# Shaping a helical minibinder for heat shock factor-binding protein 1-like protein 1

The binder covered a long helical surface of heat shock factor-binding protein 1-like protein 1, from amniotes. A stripe rich in leucine, isoleucine and methionine ran along it, bordered by charged and polar side chains.

Target sequence: MDTRGPETPGGAVLRDAAENLIQELQEHFQALTATLTIRMEEMGHRIEDLQKNVNDLMVQAGIENSIKEQMLKA

Starting binder, 90 residues: LSSKRRRRIVDDAKDRIIDEVDDEKDAIQDIADSFEEPQEKIIRRLLENGIVDDDLADDLKDAGEDIVDGKLDEVEDIRDDYLDRLEALL

Predicted structure:
Amino acid sequence: MDTRGPETPGGAVLRDAAENLIQELQEHFQALTATLTIRMEEMGHRIEDLQKNVNDLMVQAGIENSIKEQMLKA
Amino acid sequence: LSSKRRRRIVDDAKDRIIDEVDDEKDAIQDIADSFEEPQEKIIRRLLENGIVDDDLADDLKDAGEDIVDGKLDEVEDIRDDYLDRLEALL
């Protein structure tokens, strides 16, 4: 007897359970990745803001020195 | 601006970046720890239903660890890049 037709009801239930569990695990890894990515992006913004603040301080200090040098020359 | 003041500004910023990255690595590990029990429950159900064997279950656990290790490596690379950028201001 050839059984190449549709799978049995028990086989369909196992396949559906497997697909659901595999999808649940995929969603779990996606949630872990997304949570960590969001946190790292927030850290990256804080670090970039720090870098910008340092750059601004260095530029301002250069301007102040130039003004001071001009006043001493007068 | 004295070279001493410039050096202090940069060194203070470097210290803050190191602290930010150390805190983030701790947070990443805490998040990873909070994901372990849900992950174990899913993998145990896969094992109990005969969907995976022990070897594949171990590979799936390793995949979760690789995600976390990859993020830890990325945070360290970000730290090192910004430390170099700050030093370049001197």

Two binder helices followed this stripe from about target Leu21 to Met58, with salt bridges to target Glu24, Arg39 and Arg46. All structures and outcomes here were predicted by computer, and binding was never measured. Each trial was compared with the parent sequence, meaning the best design up to that point.

## Trial 1: R16Q+E74D

R16Q+E74D was predicted to boost binding and was carried forward. Binder residue 16 still lay against target Leu50, and binder residue 74 against target Met40. Removing a charge beside a leucine may have helped, but the unchanged contacts left the gain unexplained.

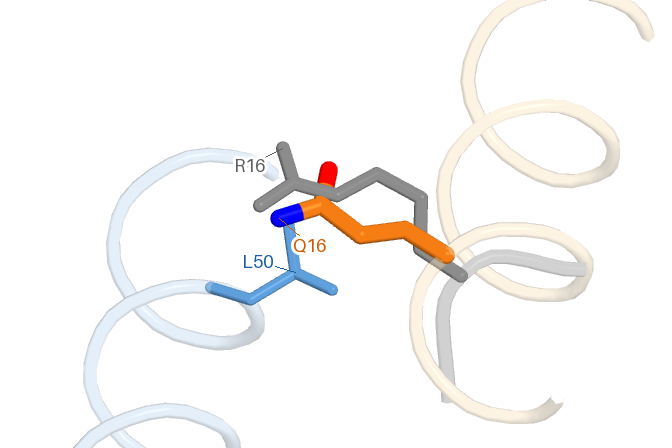
R16Q beside target Leu50, with the old side chain gray, the new one orange and the target blue. Each close-up shows one of several predicted models, with close polar atoms joined by dashes; the description keeps to bonds found in a majority of the models.

## Trial 2: P38H+R45F

P38H+R45F was computed to be roughly neutral, so the parent sequence stayed. Binder Arg45 had touched target Leu21 and paired with target Glu24. The variant bound in a different arrangement, with its Phe45 against target Gln51 and its His38 hydrogen-bonded to target Glu48.

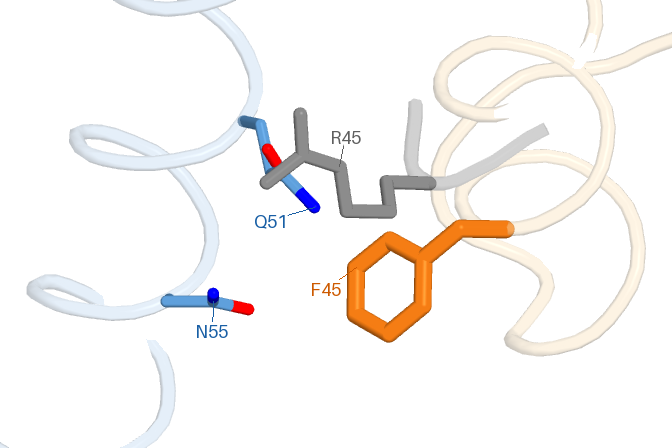
R45F near target Gln51 and Asn55, with the old binder overlaid on the new pose.

## Trial 3: D23N+V75A

D23N+V75A outperformed the parent sequence in silico and replaced it. Binder residue 23 had no lasting contact before or after, while the smaller Ala75 kept target Met40 but released target Met43. Binder Glu24 gained a salt bridge to target Arg46, and binder Glu20 reached target Ile47, suggesting an indirect benefit.

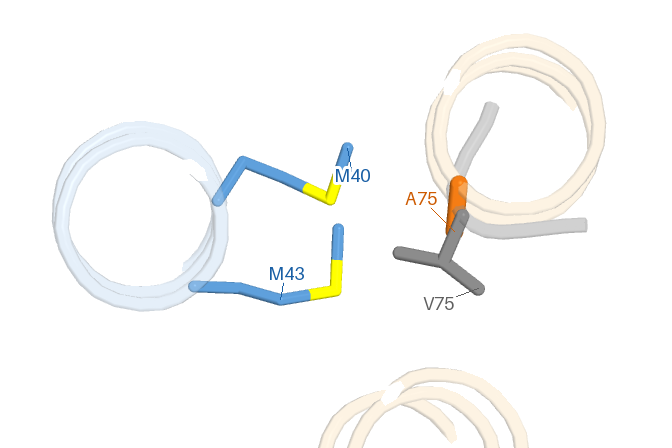
V75A beside target Met40 and Met43.

## Trial 4: S2N+A13W+E24W+Y82W

S2N+A13W+E24W+Y82W was expected to hurt severely. All three tryptophans found target contacts, but binder position 24 lost its salt bridges to target Arg39 and Arg46, and position 82 its hydrogen bond to target Glu48. Added bulk apparently could not replace those polar interactions.

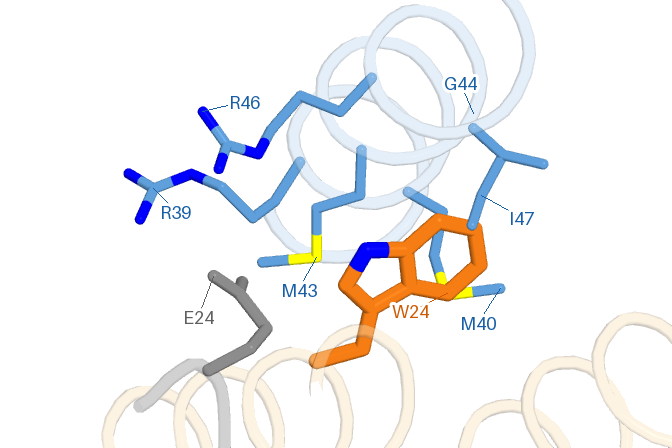
E24W among target Arg39, Met43, Arg46 and Ile47.

## Trial 5: I28K+V68L

I28K+V68L was computed to be unfavorable. Binder Lys28 kept the isoleucine's contact with target Leu36 and added target Met40, while binder Leu68 remained peripheral. Placing a charge on this nonpolar patch was a plausible cost.

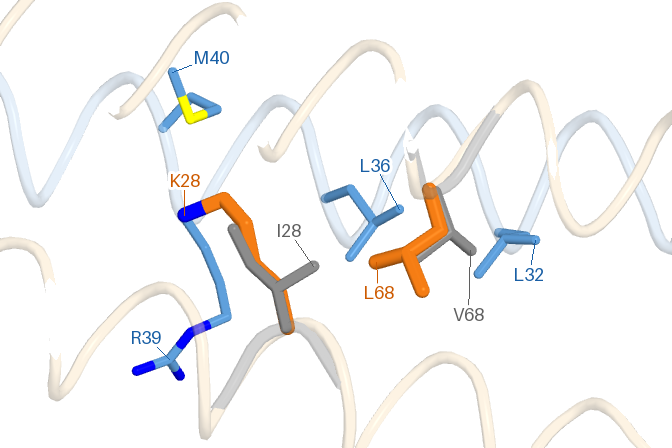
I28K and V68L near target Leu32, Leu36 and Met40.

## Trial 6: S2A+Q39Y

S2A+Q39Y was predicted to diminish binding sharply. Binder Gln39 had rested on target His28, and binder Ser2 had grazed target Asn65. The variant could not be placed reliably, leaving the cause unclear.

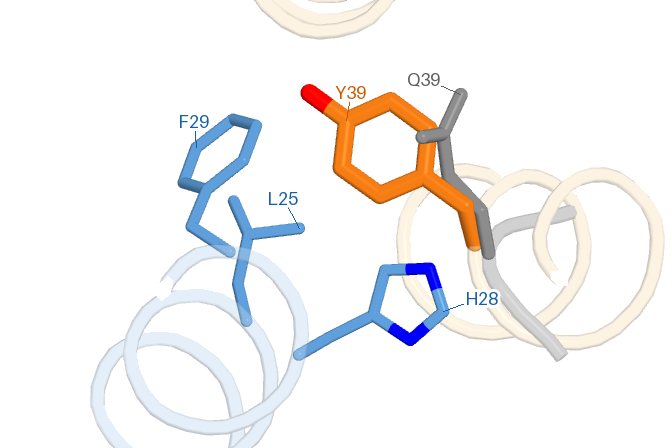
Q39Y with target Leu25, His28 and Phe29.

## Trial 7: E24T+G64W

E24T+G64W underperformed badly in silico. The binder shifted, and its residue 24 left target Arg39 and Arg46 for target Phe29. Binder Gly64 had sat near target Phe29 and Leu32, whereas Trp64 met target Met40 and Met43, perhaps because the original site lacked room.

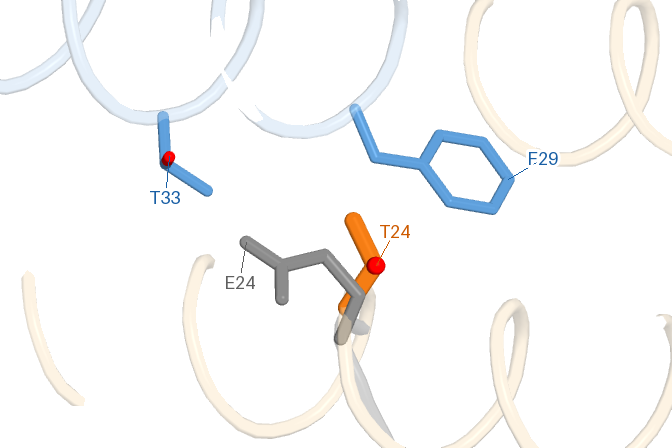
E24T near target Phe29 and Thr33, with the old binder overlaid on the new pose.

## Trial 8: G64S+V68Y

G64S+V68Y was computed to be strongly unfavorable. Both binder positions had skimmed target Leu32. In the rearranged complex, binder Ser64 only brushed target Met40 and Met43, and binder Tyr68 had no stable partner. Crowding at the original site was again possible.

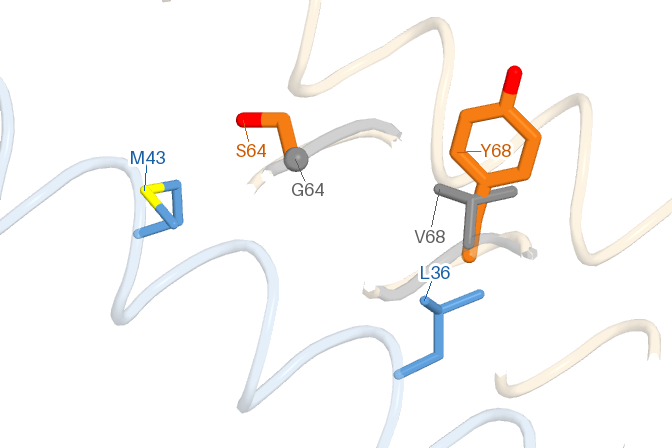
G64S and V68Y with target Leu36 and Met43, the old binder overlaid on the new pose.

## Trial 9: E20W+Q39L+L46R+L89F

E20W+Q39L+L46R+L89F was expected to hurt greatly, and no dependable complex emerged. The substitutions removed the acid that paired with target Arg46 and put a charge where binder Leu46 had covered target Leu21, but no single cause could be separated.

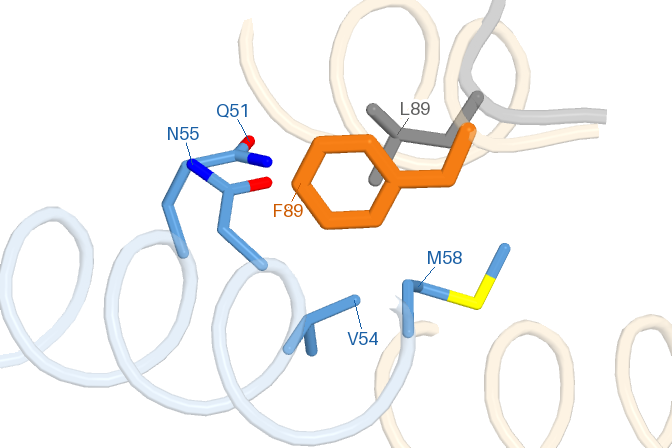
L89F near target Gln51, Val54, Asn55 and Met58, with the variant overlaid on the earlier pose.

## Trial 10: E24L+R45M

Predicted binding diminished steeply with E24L+R45M. The old side chains had formed salt bridges with target Arg39, Arg46 and Glu24. The binder now sat differently, its Leu24 on target Phe29 and its Met45 on target Gln51, suggesting that polar contacts had helped align the helices.

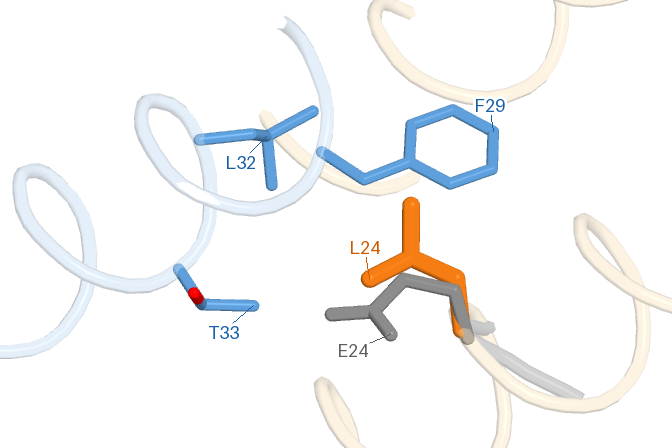
E24L near target Phe29, Leu32 and Thr33, with the old binder overlaid on the new pose.

## Trial 11: A13P+K71R

A13P+K71R underperformed by a wide margin in silico. The binder relocated, its residue 71 losing a hydrogen bond to target Thr37 and approaching the like-charged target Arg39. Proline, which lacks a backbone amide hydrogen, may also have disturbed the binder's first helix.

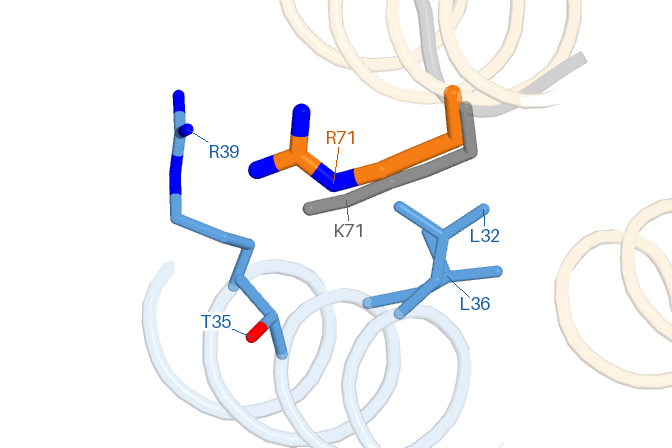
K71R near target Leu32, Leu36 and Arg39, with the old binder overlaid on the new pose.

## Trial 12: Q16R+I17F+I51P+L89T

Q16R+I17F+I51P+L89T was predicted to diminish binding. Binder Phe17 added a contact with target Gln51, but binder Arg16 only grazed target Leu50. Binder Pro51 retained target Ala18, and binder Thr89 remained marginal. These modest changes did not clearly explain the loss.

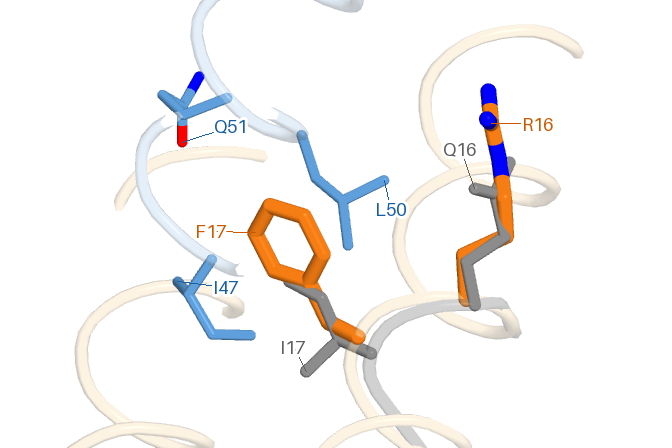
I17F and Q16R beside target Ile47, Leu50 and Gln51.

## Trial 13: E24T+F35H+Q39G+L46M

E24T+F35H+Q39G+L46M was computed to be favorable and became the parent sequence. Binder Thr24 exchanged its salt bridges for a hydrogen bond to target Arg39, while binder Glu20 now paired with both target Arg39 and Arg46. Binder His35 formed a backbone hydrogen bond with target His28, which binder Gly39 scarcely reached.

Where binder Leu46 had covered target Leu21, the longer, flexible methionine also touched target Ile22 and Leu25. No substitution could be credited alone. E24T had also appeared in trial 7, so its companions evidently mattered.

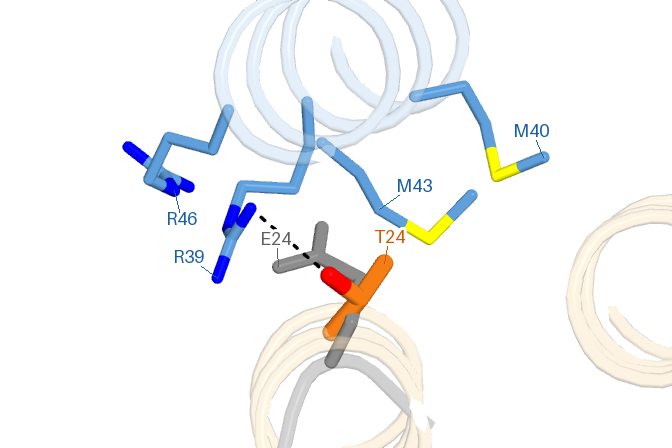
E24T among target Arg39, Met40, Met43 and Arg46.

## Trial 14: N23L+L86M

N23L+L86M was expected to make little difference and was not kept. Binder residue 23 still only brushed target Arg39, and binder Met86 covered target Val54 as leucine had.

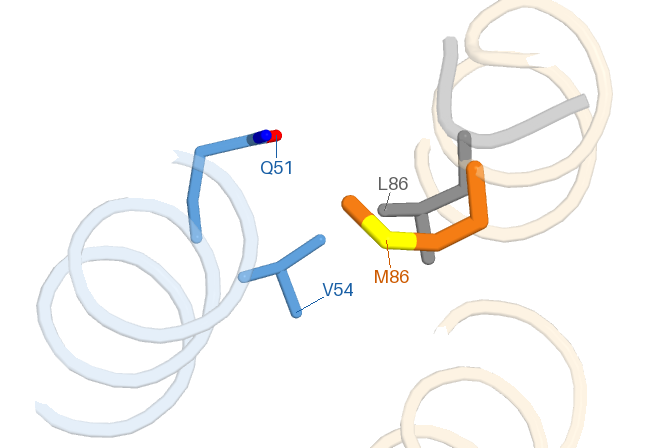
L86M beside target Gln51 and Val54.

## Trial 15: T24E+G64A

T24E+G64A underperformed in silico. Binder Glu24 regained its salt bridges, but binder Glu20 lost target Arg39 and Met43, while binder Ala64 pressed against target Phe29. Either competition between the acids or added bulk could have been responsible.

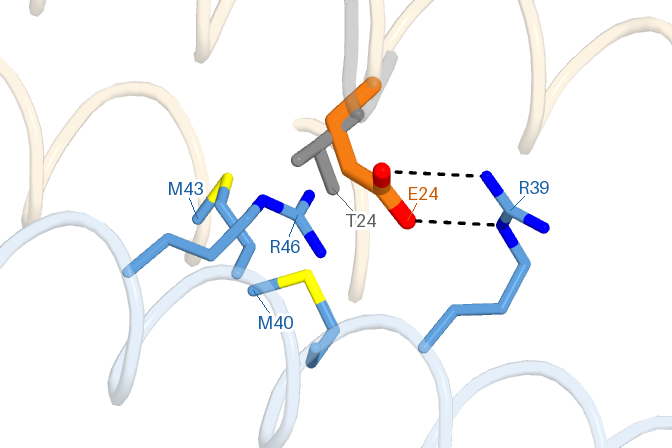
T24E among target Arg39, Met40, Met43 and Arg46.

## Trial 16: I9D+Q16E+E20I+R45E

I9D+Q16E+E20I+R45E was computed to be highly unfavorable. Acids replaced side chains that had faced target Leu57, Leu50 and Glu24, and isoleucine replaced the partner of target Arg39 and Arg46. These mismatches probably drove the new arrangement, in which binder Ile20 met target Gln26 and Phe29.

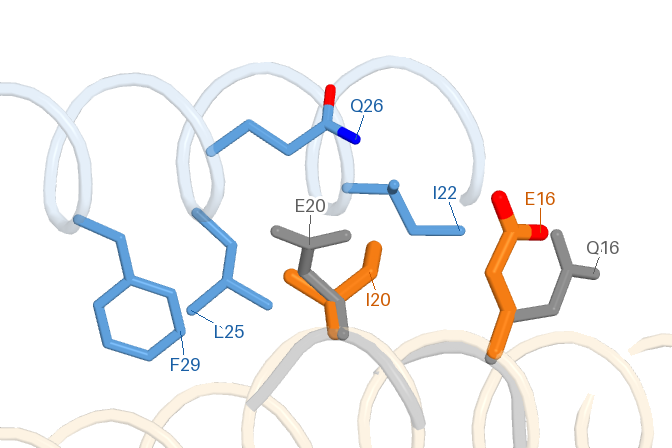
E20I and Q16E near target Ile22, Gln26 and Phe29, with the old binder overlaid on the new pose.

## Trial 17: S2A+R5N+I28T+P38F

S2A+R5N+I28T+P38F was predicted to diminish binding greatly. The binder's N-terminal end lost its contacts with target Ala61 and Asn65 and its salt bridge to target Glu64. Binder Thr28 still touched target Leu36, but binder Glu20 and Thr24 lost their polar bonds to target Arg39, suggesting a wider loosening.

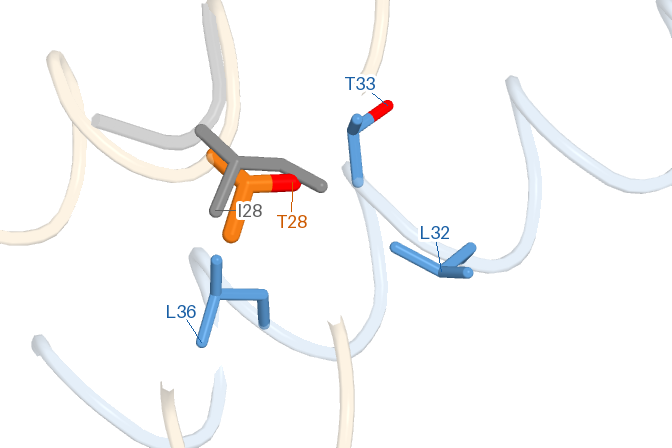
I28T beside target Leu32, Thr33 and Leu36.

## The best design

The design from trial 13 was the best overall. Carrying R16Q+D23N+E24T+F35H+Q39G+L46M+E74D+V75A, it far outperformed the starting binder in silico, and its interface was predicted with confidence.

Final sequence: LSSKRRRRIVDDAKDQIIDEVDNTKDAIQDIADSHEEPGEKIIRRMLENGIVDDDLADDLKDAGEDIVDGKLDDAEDIRDDYLDRLEALL

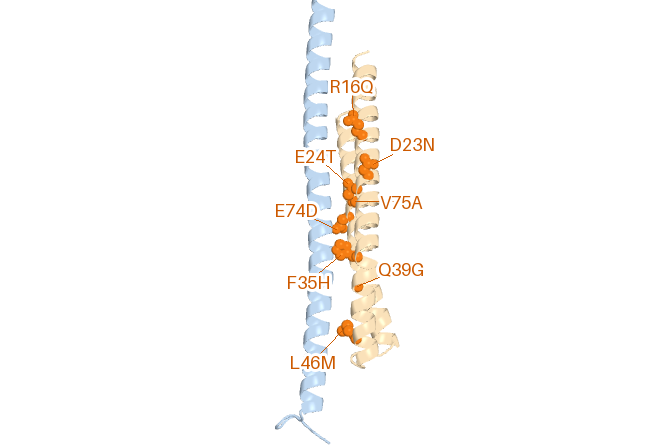
The whole final complex, with the target pale blue, the binder pale orange and side chains that differ from the start as orange spheres.

## What the target wanted from a binder

The predictions favored continuous nonpolar cover of the target's stripe. Binder Ile42, Ile43, Met46, Ile51 and Leu60 covered target Ala18 to Leu25. Binder Ile28, Ile31 and Ile67 covered target Phe29 to Leu36, and binder Val21, Ala75 and Ile78 met target Met43. Binder Ile9, Ile17, Tyr82 and Leu86 continued along target Ile47 to Met58.

At the edges, the favored design offered complementary polar groups: an acid at binder position 20 for target Arg39 and Arg46, a small hydrogen-bonding threonine at 24, and arginines at 5 and 45 for target Glu64 and Glu24. Binder His35 and Lys71 made hydrogen bonds with target His28 and Thr37.

The predictions argued against charges at binder positions 9, 28 and 46, large hydrophobic residues at 20 and 24, enlargement of Gly64 or Val68, and proline at 13. Every trial combined substitutions, so each of these preferences remained an inference.